Fitting an antibody to a charged helical surface

A surface crowded with charges of both signs is an awkward thing to bind, because every polar group that gives up water needs a new partner. The site considered here, on N-(5'-phosphoribosyl)anthranilate isomerase from Rhodobacterales, posed this problem with a largely helical patch of arginines, carboxylates and a few hydrophobic side chains. The binder was an antibody Fv. All structures and binding effects described here were inferred by computation, not observed in experiments.

Target sequence: MTYVPSSSRVPVQSWVDQIFDARAAHIGGVVRRAKRDVDREIGRDRLELECRRRGFHLVTCGAQYVIFCTQDPVEIIC

Starting antibody: VH: EVQLVQSGAEVKKPGESLKISCKGSGYTFTDGEVAWVRQMPGKGLEWMGMIFLTEGYIRYSPSFQGQVTISADKSITTAYLQWSSLKASDTAMYYCARTTESEPDAFAYWGQGTLVTVSS VL: DIVMTQTPLSSPVTLGQPASISCRSSQSLQLKGGYNVLSWLQQRPGQPPRLLIYKASERFSGVPDRFSGSGAGTDFTLKISRVEAEDVGVYYCMQGYNSPVTFGGGTKVEIK

Co-folded model of the target and the binder:
């Protein structure tokens, strides 16, 4: 995808939509996004808010945000 | 100019069905989420649920899960709240409210309300 | 569910004097980056609610500067610096931090 010109840029909502309209999100799966990209494009607080509004779970793992697109509890076994 | 225009007041009997509407204009319909809020006579505000318009995901308050259906028709920029069988306790004012891209955590715009009266 | 507790229930105020409304949440409303997910709404008699303040302290467009919000975490305050006749109504705090969205019980502001 080509970068939007300096007089305009991809809206924050469009970035949010790319995450939560992904096929993995629709089937209650897992979405991964690079921290650097999220932090630059929408910020951590916005991602956290959008996860909380949907009842989803948000964690970090290495250089990634990991989103569990389900309201079911997450249990860390190891 | 952002506007949310709700369908008119309803007088119904217990057991009847009802679908009320909230038509948005003056903005990109998917540029936020639409919530329904109940206000019983003389009482405070209750969030019933919200529809995330792009993905079609719906989140209900546990108090209203299974009691109402929230939906939307993007082609006519309209959100709906629906009962299959009304009860007298459903008598209330019902508001639609929306978030925006820039204020995703706040209800920046509200409809005028739809008064629903359910009596025998 | 996050419980939102408002005080006072009723606030009769002399015209031109300040009013102060408190809202306490049963858990912190602060996101990791410091963002407090707390709004204040005004509902004038016979009207729908109207957004006054979001992010605890940000005034929404068209809201007079006599309205201000403050606080963080679990304790929040809405202040009206000089109450005018048009400020009569019920004020609600609201959290958008977690689903379900919840409101305070409301504070009625009236002129005495």
């Amino acid at each position: 995808m080509t970068y939007v010109p300096s007089s305009s840029r991809v809206p924050v909502q469009s970035w949010v939509d790319q995450i939560f309209d992904a096929r993995a999100a629709h089937i209650g799966g897992v979405v991964r996004r690079a921290k650097r990209d999220v932090d630059r494009e929408i910020g951590r607080d916005r991602l956290e808010l959008e996860c909380r509004r949907r009842g989803f779970h948000l964690v970090t793992c290495g250089a990634q945000y990991v989103i569990f697109c389900t309201q079911d509890p997450v249990e860390i076994i190891c | 100019e952002v506007q949310l225009v709700q369908s008119g007041a309803e007088v119904k009997k217990p057991g009847e069905s009802l679908k009320i509407s909230c038509k948005g204009s003056g903005y990109t319909f998917t540029d936020g989420e639409v919530a329904w809020v109940r206000q019983m006579p003389g009482k405070g505000l209750e969030w019933m649920g919200m529809i995330f318009l792009t993905e079609g995901y719906i989140r209900y308050s546990p108090s209203f899960q299974g009691q109402v259906t929230i939906s939307a028709d993007k082609s006519i920029t309209t959100a709906y709240l629906q009962w299959s069988s009304l009860k007298a306790s459903d008598t209330a004012m019902y508001y639609c409210a929306r978030t925006t891209e820039s204020e995703p955590d706040a209800f920046a715009y509200w409809g005028q309300g739809t008064l629903v009266t359910v009596s025998s | 569910d996050i419980v939102m507790t408002q005080t006072p229930l009723s606030s009769p105020v002399t015209l031109g004097q300040p009013a102060s409304i408190s809202c306490r949440s049963s858990q912190s409303l602060q996101l990791k980056g410091g963002y407090n997910v707390l709004s204040w709404l005004q509902q004038r008699p016979g009207q729908p609610p109207r957004l006054l303040i979001y992010k605890a302290s940000e005034r929404f467009s068209g809201v007079p500067d006599r309205f201000s919000g403050s606080g963080a975490g679990t304790d929040f305050t809405l202040k009206i610096s000089r109450v005018e006749a048009e400020d009569v109504g019920v004020y609600y705090c609201m959290q958008g931090y977690n689903s379900p969205v919840t409101f305070g019980g409301g504070t009625k502001v009236e002129i005495k």

Numbering is sequential along each chain. Antibody residues are marked VH or VL, and unmarked residues belong to the target. Each variant was built from and compared with the working design, the best one up to that point.

The first variant carried the replacement VL K32S in CDR-L1, where the lysine had rested against R44 and made a backbone hydrogen bond to E48. It was predicted to bind more tightly and became the working design. Serine kept the backbone bond and added hydrogen bonds to R44 and E48. A small neutral hydroxyl probably suited this pair of opposite charges better than a cation beside an arginine.

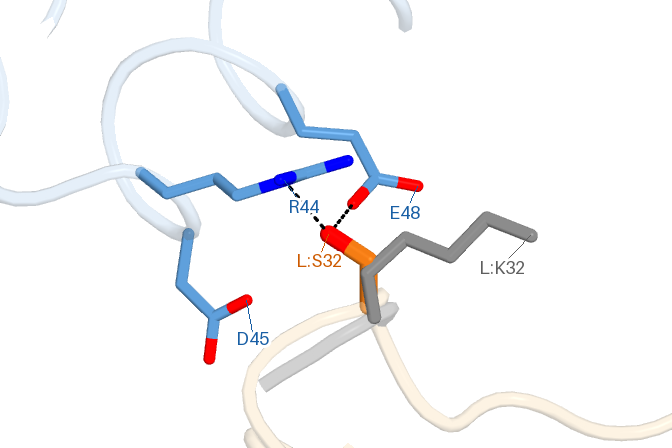
VL K32S is shown with the old side chain in gray, the new one in orange, and target residues R44, D45 and E48 in blue. Here and below, any dashes link polar atoms that lie close in one sampled model; the description keeps to bonds found in a majority of the models.

Next, VH T54L in CDR-H2 was combined with VL Y35T in CDR-L1. The original threonine had touched D17 and D21, while the tyrosine had lain against D45 and shared a backbone hydrogen bond with it. Predicted affinity rose sharply, and both replacements were kept. The new residues preserved those contacts, VL T35 added a hydrogen bond to D45, and VH E55 came to rest on D21. A well-placed hydroxyl and fuller packing by leucine may both have helped, but their contributions were not separated.

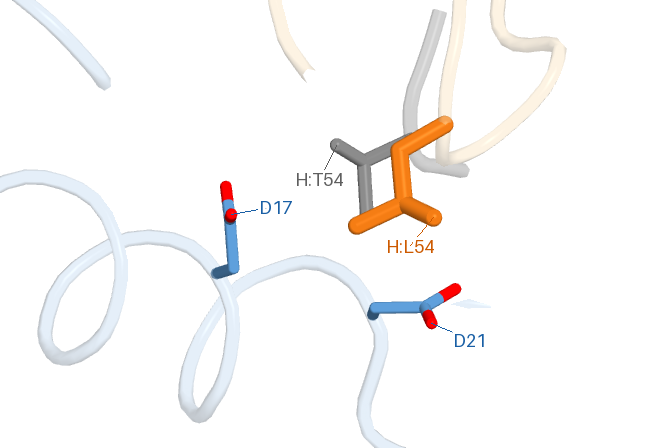
VH T54L is shown beside target residues D17 and D21.

VH P104M was then paired with VL S32D. The proline, in CDR-H3, had contacted R46 and L49 and made a backbone hydrogen bond to R53; the serine had bridged R44 and E48. This variant came out far behind in the prediction and was dropped. Methionine lost L49, and aspartate formed a salt bridge with R44 but gave up the side-chain bond to E48. Lost hydrophobic contact, or an added carboxylate near D45 and E48, may have outweighed the new ion pair.

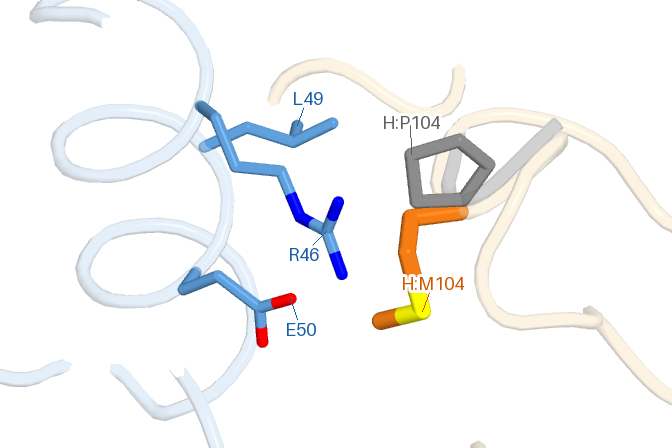
VH P104M is shown with target residues R46, L49 and E50.

In CDR-H1, VH D31S and VH E33D altered an aspartate that had touched Q13 near the like-charged D17, and a glutamate that had lain along R53 in a salt bridge. Predicted affinity was essentially unchanged, so the working design stood. Serine made no lasting target contact, and the shorter acid retained the salt bridge without the packing. Relief of repulsion may have been offset by lost contact.

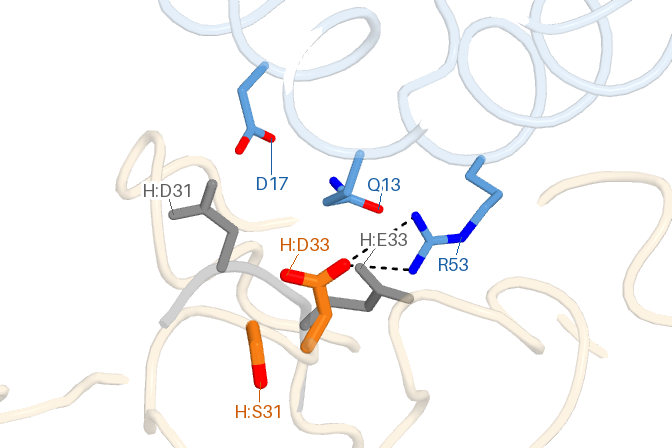
VH E33D and VH D31S appear with target residues Q13, D17 and R53.

Another variant joined VH Y57L in CDR-H2 to VL S99T in CDR-L3. The tyrosine had covered R54 and F56 and hydrogen-bonded to Q71, whereas the serine had only grazed R52. The pair came out ahead in the prediction and entered the working design. Leucine held R54 and F56 without the Q71 bond, and threonine settled against R53. VH M50 and VH R59 also engaged R53, and VL L31 reached L49, although VH P104 lost its backbone bond to R53. Closer packing around that arginine plausibly repaid the lost bonds.

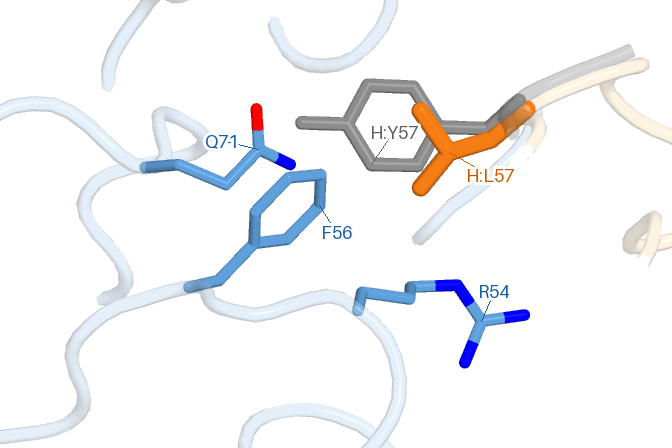
VH Y57L is shown among target residues R54, F56 and Q71.

VL L31D and VL G96S were introduced together. The CDR-L1 leucine had nestled against D45, E48 and L49, and the CDR-L3 glycine had made a backbone hydrogen bond to R53. The result was expected to be a much weaker binder and was set aside. Aspartate lost the packing and faced the like charge of D45, serine had no stable contact, and neighboring CDR-L1 bonds to R44 and D45 disappeared. Repulsion probably unsettled the loop, though either replacement could have contributed.

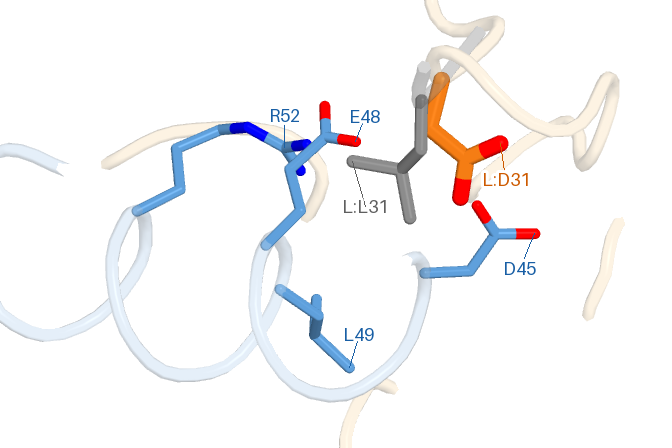
VL L31D is shown with target residues D45, E48, L49 and R52.

VL G33H and VL G96Q gave side chains to glycines that had made backbone hydrogen bonds to D45 and R53, respectively. The combination was predicted to diminish binding and was not kept. Histidine retained the D45 bond and touched R44, while glutamine exchanged the backbone bond to R53 for a side-chain one. Elsewhere, VH E101 lost a salt bridge with R46, and packing on F20 and L49 was reduced, suggesting that the added bulk shifted the fit.

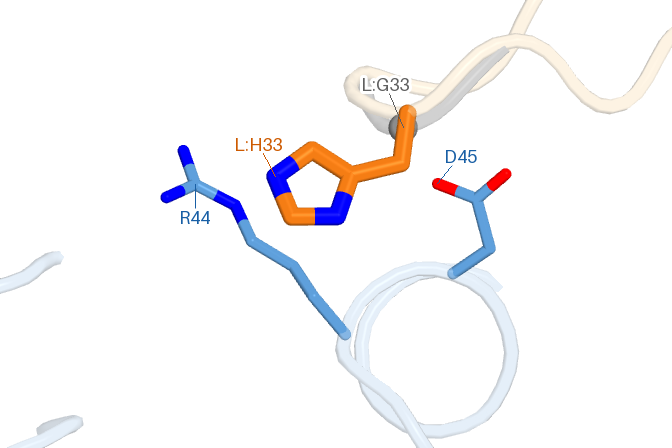
VL G33H appears beside target residues R44 and D45.

Within CDR-L1, VL L31F and VL G33V enlarged both the leucine lying on D45, E48 and L49 and the glycine bonded to D45. Predicted affinity fell steeply, and neither was retained. Phenylalanine extended to R52 and valine touched R44 and D45, but VL S32 lost its hydrogen bond to R44 and VL V37 parted from L49. The larger residues may have crowded their neighbors out of position.

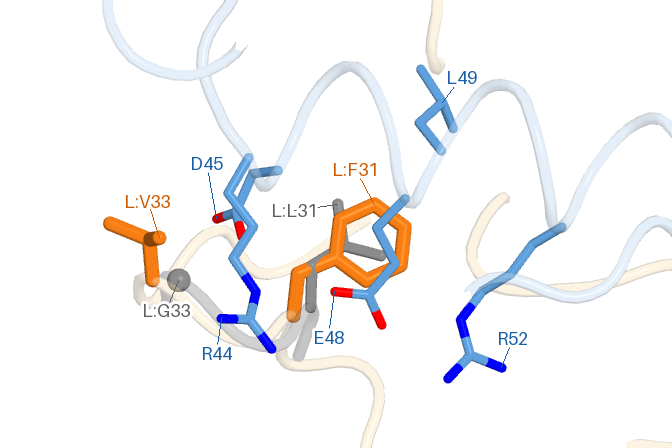
VL L31F and VL G33V are shown with target residues R44, D45, E48, L49 and R52.

VH L54I was tested with VL N98R. The leucine had contacted D17 and D21, and the CDR-L3 asparagine had hydrogen-bonded to R52. The variant came out about level in the prediction and was not adopted. Isoleucine touched the same aspartates, arginine lay against R52 in place of the hydrogen bond, and VL T99 gained a bond to the R53 backbone. These exchanges apparently balanced.

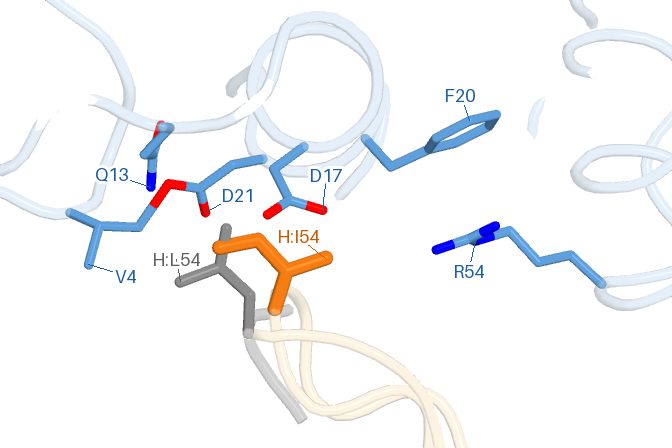
VH L54I is shown with target residues including D17, F20, D21 and R54.

The single replacement VH E101D shortened the CDR-H3 acid that had formed a salt bridge with R46. Predicted binding hardly moved, and glutamate stayed. Aspartate preserved the bridge, touched V12 and Q13, and added hydrogen bonds involving the backbone at Q13 and R46. The shared charge may have mattered most, since the extra contacts brought no evident benefit.

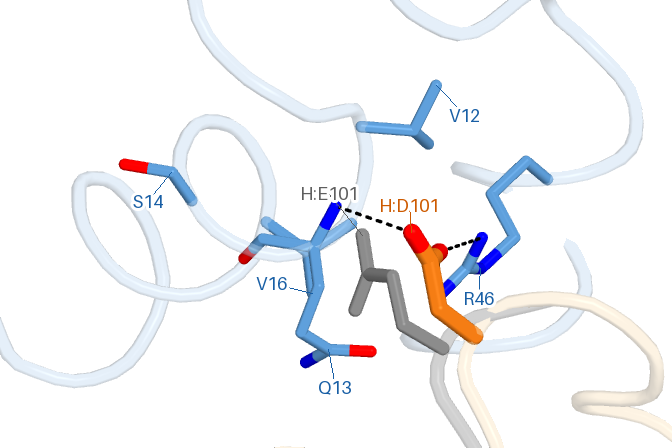
VH E101D appears with target residues V12, Q13, S14, V16 and R46.

VL L31F was then made alone, at the leucine touching D45, E48 and L49. This variant was predicted to bind more weakly and was discarded. Again the ring reached R52 while VL V37 lost L49, so phenylalanine seemed too bulky for the space. The penalty was smaller than when VL G33V accompanied it, which suggested that valine had added a cost in that pairing.

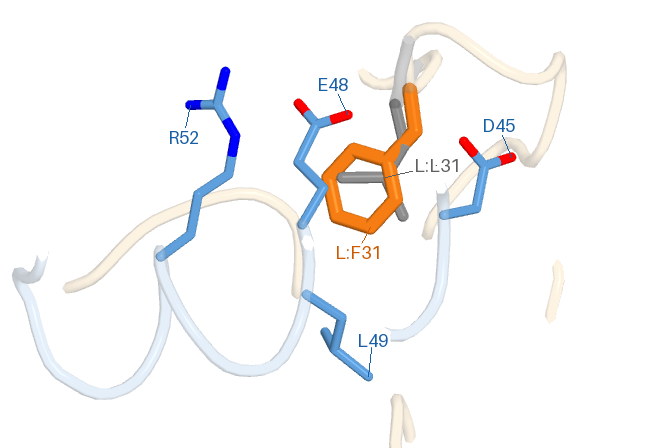
VL L31F is shown against target residues D45, E48, L49 and R52.

VL S32V and VL G96A changed the serine bonded to R44 and E48 and the glycine bonded to R53. Predicted affinity fell, leaving the working design in place. Valine touched the same residues and kept the backbone bond to E48, but had no hydroxyl for side-chain bonds. Alanine merely brushed L49 and R53, without the glycine's bond, and VL L31 lost L49. Missing hydrogen bonds at either position could have explained the decline.

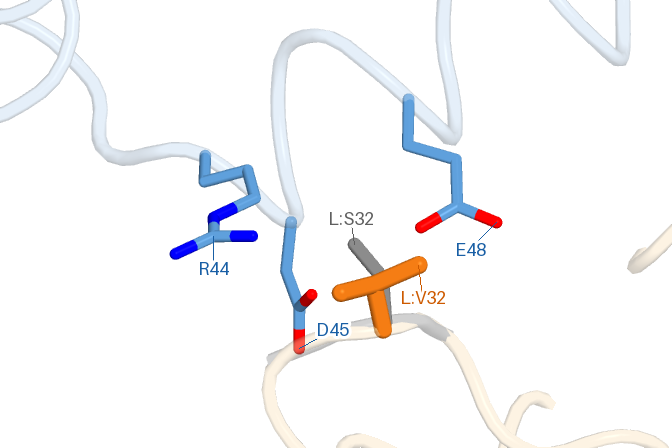
VL S32V is shown with target residues R44, D45 and E48.

VH L57Q and VH P104E put polar side chains where leucine had contacted R54 and F56 and proline had contacted R46 and L49. The variant came out behind in the prediction and went no further. Glutamine kept only F56, and VH R59 traded its bonds to the R53 and R54 backbone for one to Q71. Glutamate retained the proline's contacts but formed no salt bridge with R46, and VH E101 lost its own. Disturbance of either loop was a plausible cause.

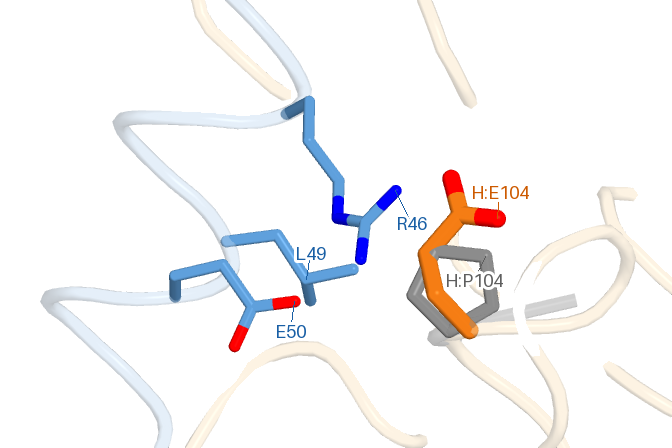
VH P104E appears beside target residues R46, L49 and E50.

On its own, VL G33K placed a long cation at the glycine that had a backbone bond to D45. It was expected to bind about as well as the working design, which kept glycine. The backbone bond survived, and lysine leaned on R44 and D45, with repulsion from R44 perhaps canceling the added contact. This position could evidently accommodate a flexible side chain.

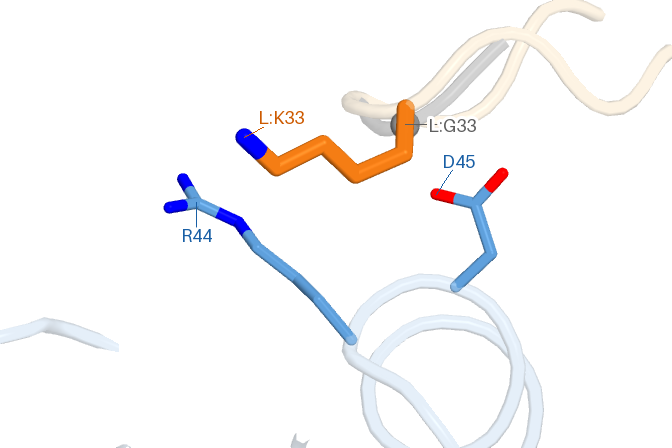
VL G33K is shown next to target residues R44 and D45.

VL L31D was also examined alone, replacing the leucine that lay across D45, E48 and L49. It was predicted to bind far more weakly and was rejected. The carboxylate sat close to both D45 and E48, and VL G34 and VL T35 lost their backbone bonds to D45. This replacement was thus sufficient for a large predicted loss, probably because it exchanged hydrophobic packing for repulsion.

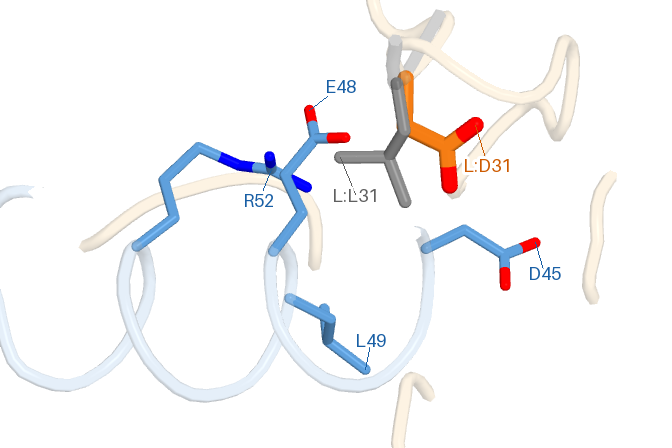
VL L31D appears among target residues D45, E48, L49 and R52.

VH P104I and VL L31K altered the proline on R46 and L49 together with the leucine on D45, E48 and L49. Predicted affinity fell greatly, and the working design was retained. No reliable bound arrangement emerged, so contacts could not explain the result or assign it to either replacement.

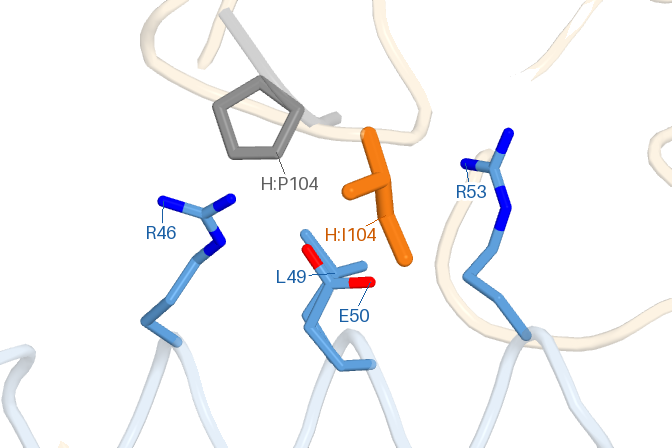
VH P104I is overlaid on the earlier design's pose, with target residues R46, L49, E50 and R53.

VH L54I was next coupled to VH D105E. The leucine had touched D17 and D21, and the CDR-H3 aspartate had rested on L49. The prediction showed no appreciable change in binding, and neither was carried forward. Isoleucine kept only D17, while glutamate held L49 and, along with VH P104, gained a backbone bond to R53. These conservative changes probably left the overall fit much as it was.

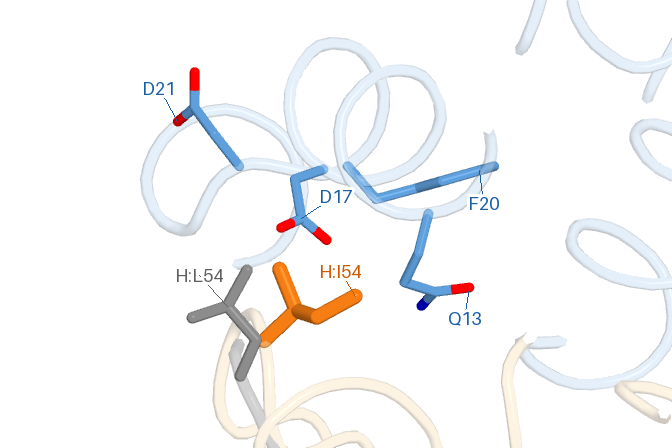
VH L54I is shown with target residues Q13, D17, F20 and D21.

VH P104T and VL G96R replaced the proline contacting R46 and L49 and the glycine bonded to R53. This variant was expected to be a weaker binder and was passed over. Threonine left the proline's partners to hydrogen-bond with E50 and R53, and the new arginine pressed its positive charge against R53. VH M50 lost R53, and VH E101 lost its bridge to R46. Crowding and repulsion around R53 may have outweighed the new bonds.

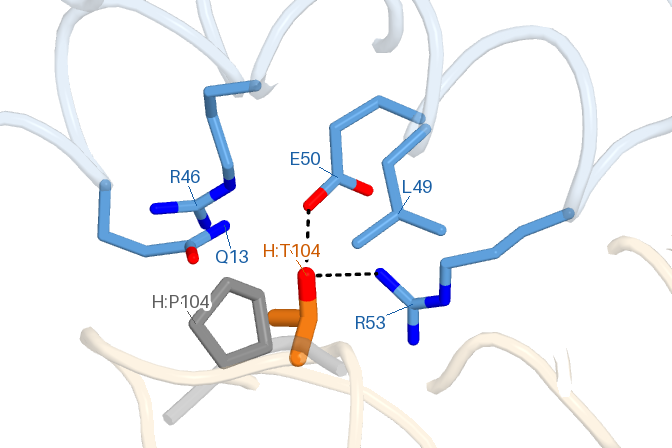
VH P104T appears with target residues Q13, R46, L49, E50 and R53.

The best design overall carried VH T54L and Y57L together with VL K32S, Y35T and S99T. It was predicted to bind far more tightly than the starting antibody, through a confidently modeled interface.

Final antibody: VH: EVQLVQSGAEVKKPGESLKISCKGSGYTFTDGEVAWVRQMPGKGLEWMGMIFLLEGLIRYSPSFQGQVTISADKSITTAYLQWSSLKASDTAMYYCARTTESEPDAFAYWGQGTLVTVSS VL: DIVMTQTPLSSPVTLGQPASISCRSSQSLQLSGGTNVLSWLQQRPGQPPRLLIYKASERFSGVPDRFSGSGAGTDFTLKISRVEAEDVGVYYCMQGYNTPVTFGGGTKVEIK

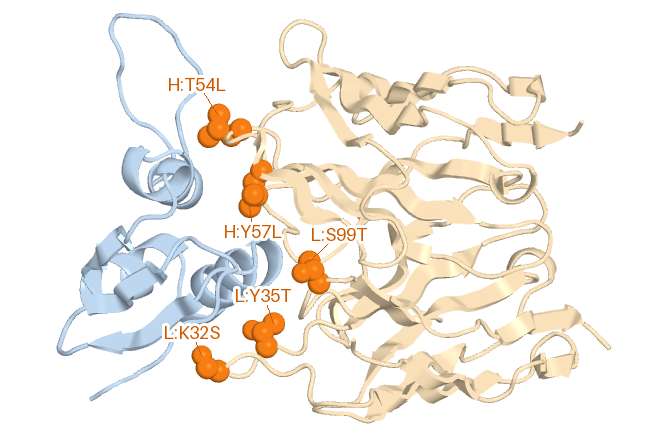
The whole final complex is shown with the target in pale blue, the antibody in pale orange, and side chains that differ from the start as orange spheres.

Along the target helix bearing R44, D45, E48 and L49, the predictions favored small hydroxyl side chains at VL 32 and VL 35, leucine at VL 31, and intact CDR-L1 backbone bonds to D45. Elsewhere they favored leucine or isoleucine at VH 54 against D17, leucine at VH 57 against R54 and F56, and threonine at VL 99 against R53, although these preferences, like that at VL 35, came from paired replacements. The target's arginines were met by both charge and packing: acids at VH 33, VH 55 and VH 101 paired with R53, R54 and R46, respectively, while VH F52 lay against R53 and R54, and VL Y97 against R52.

The clearest things to avoid were aspartate at VL 31 and, less severely, phenylalanine there. Every variant that replaced VH P104, VL G96 or VL S32 also came out behind, though always with a second change present. Overall, the predictions favored compact, neutral side chains that fitted among the target's charges and preserved the existing salt bridges, over larger ones that gained contacts at their neighbors' expense.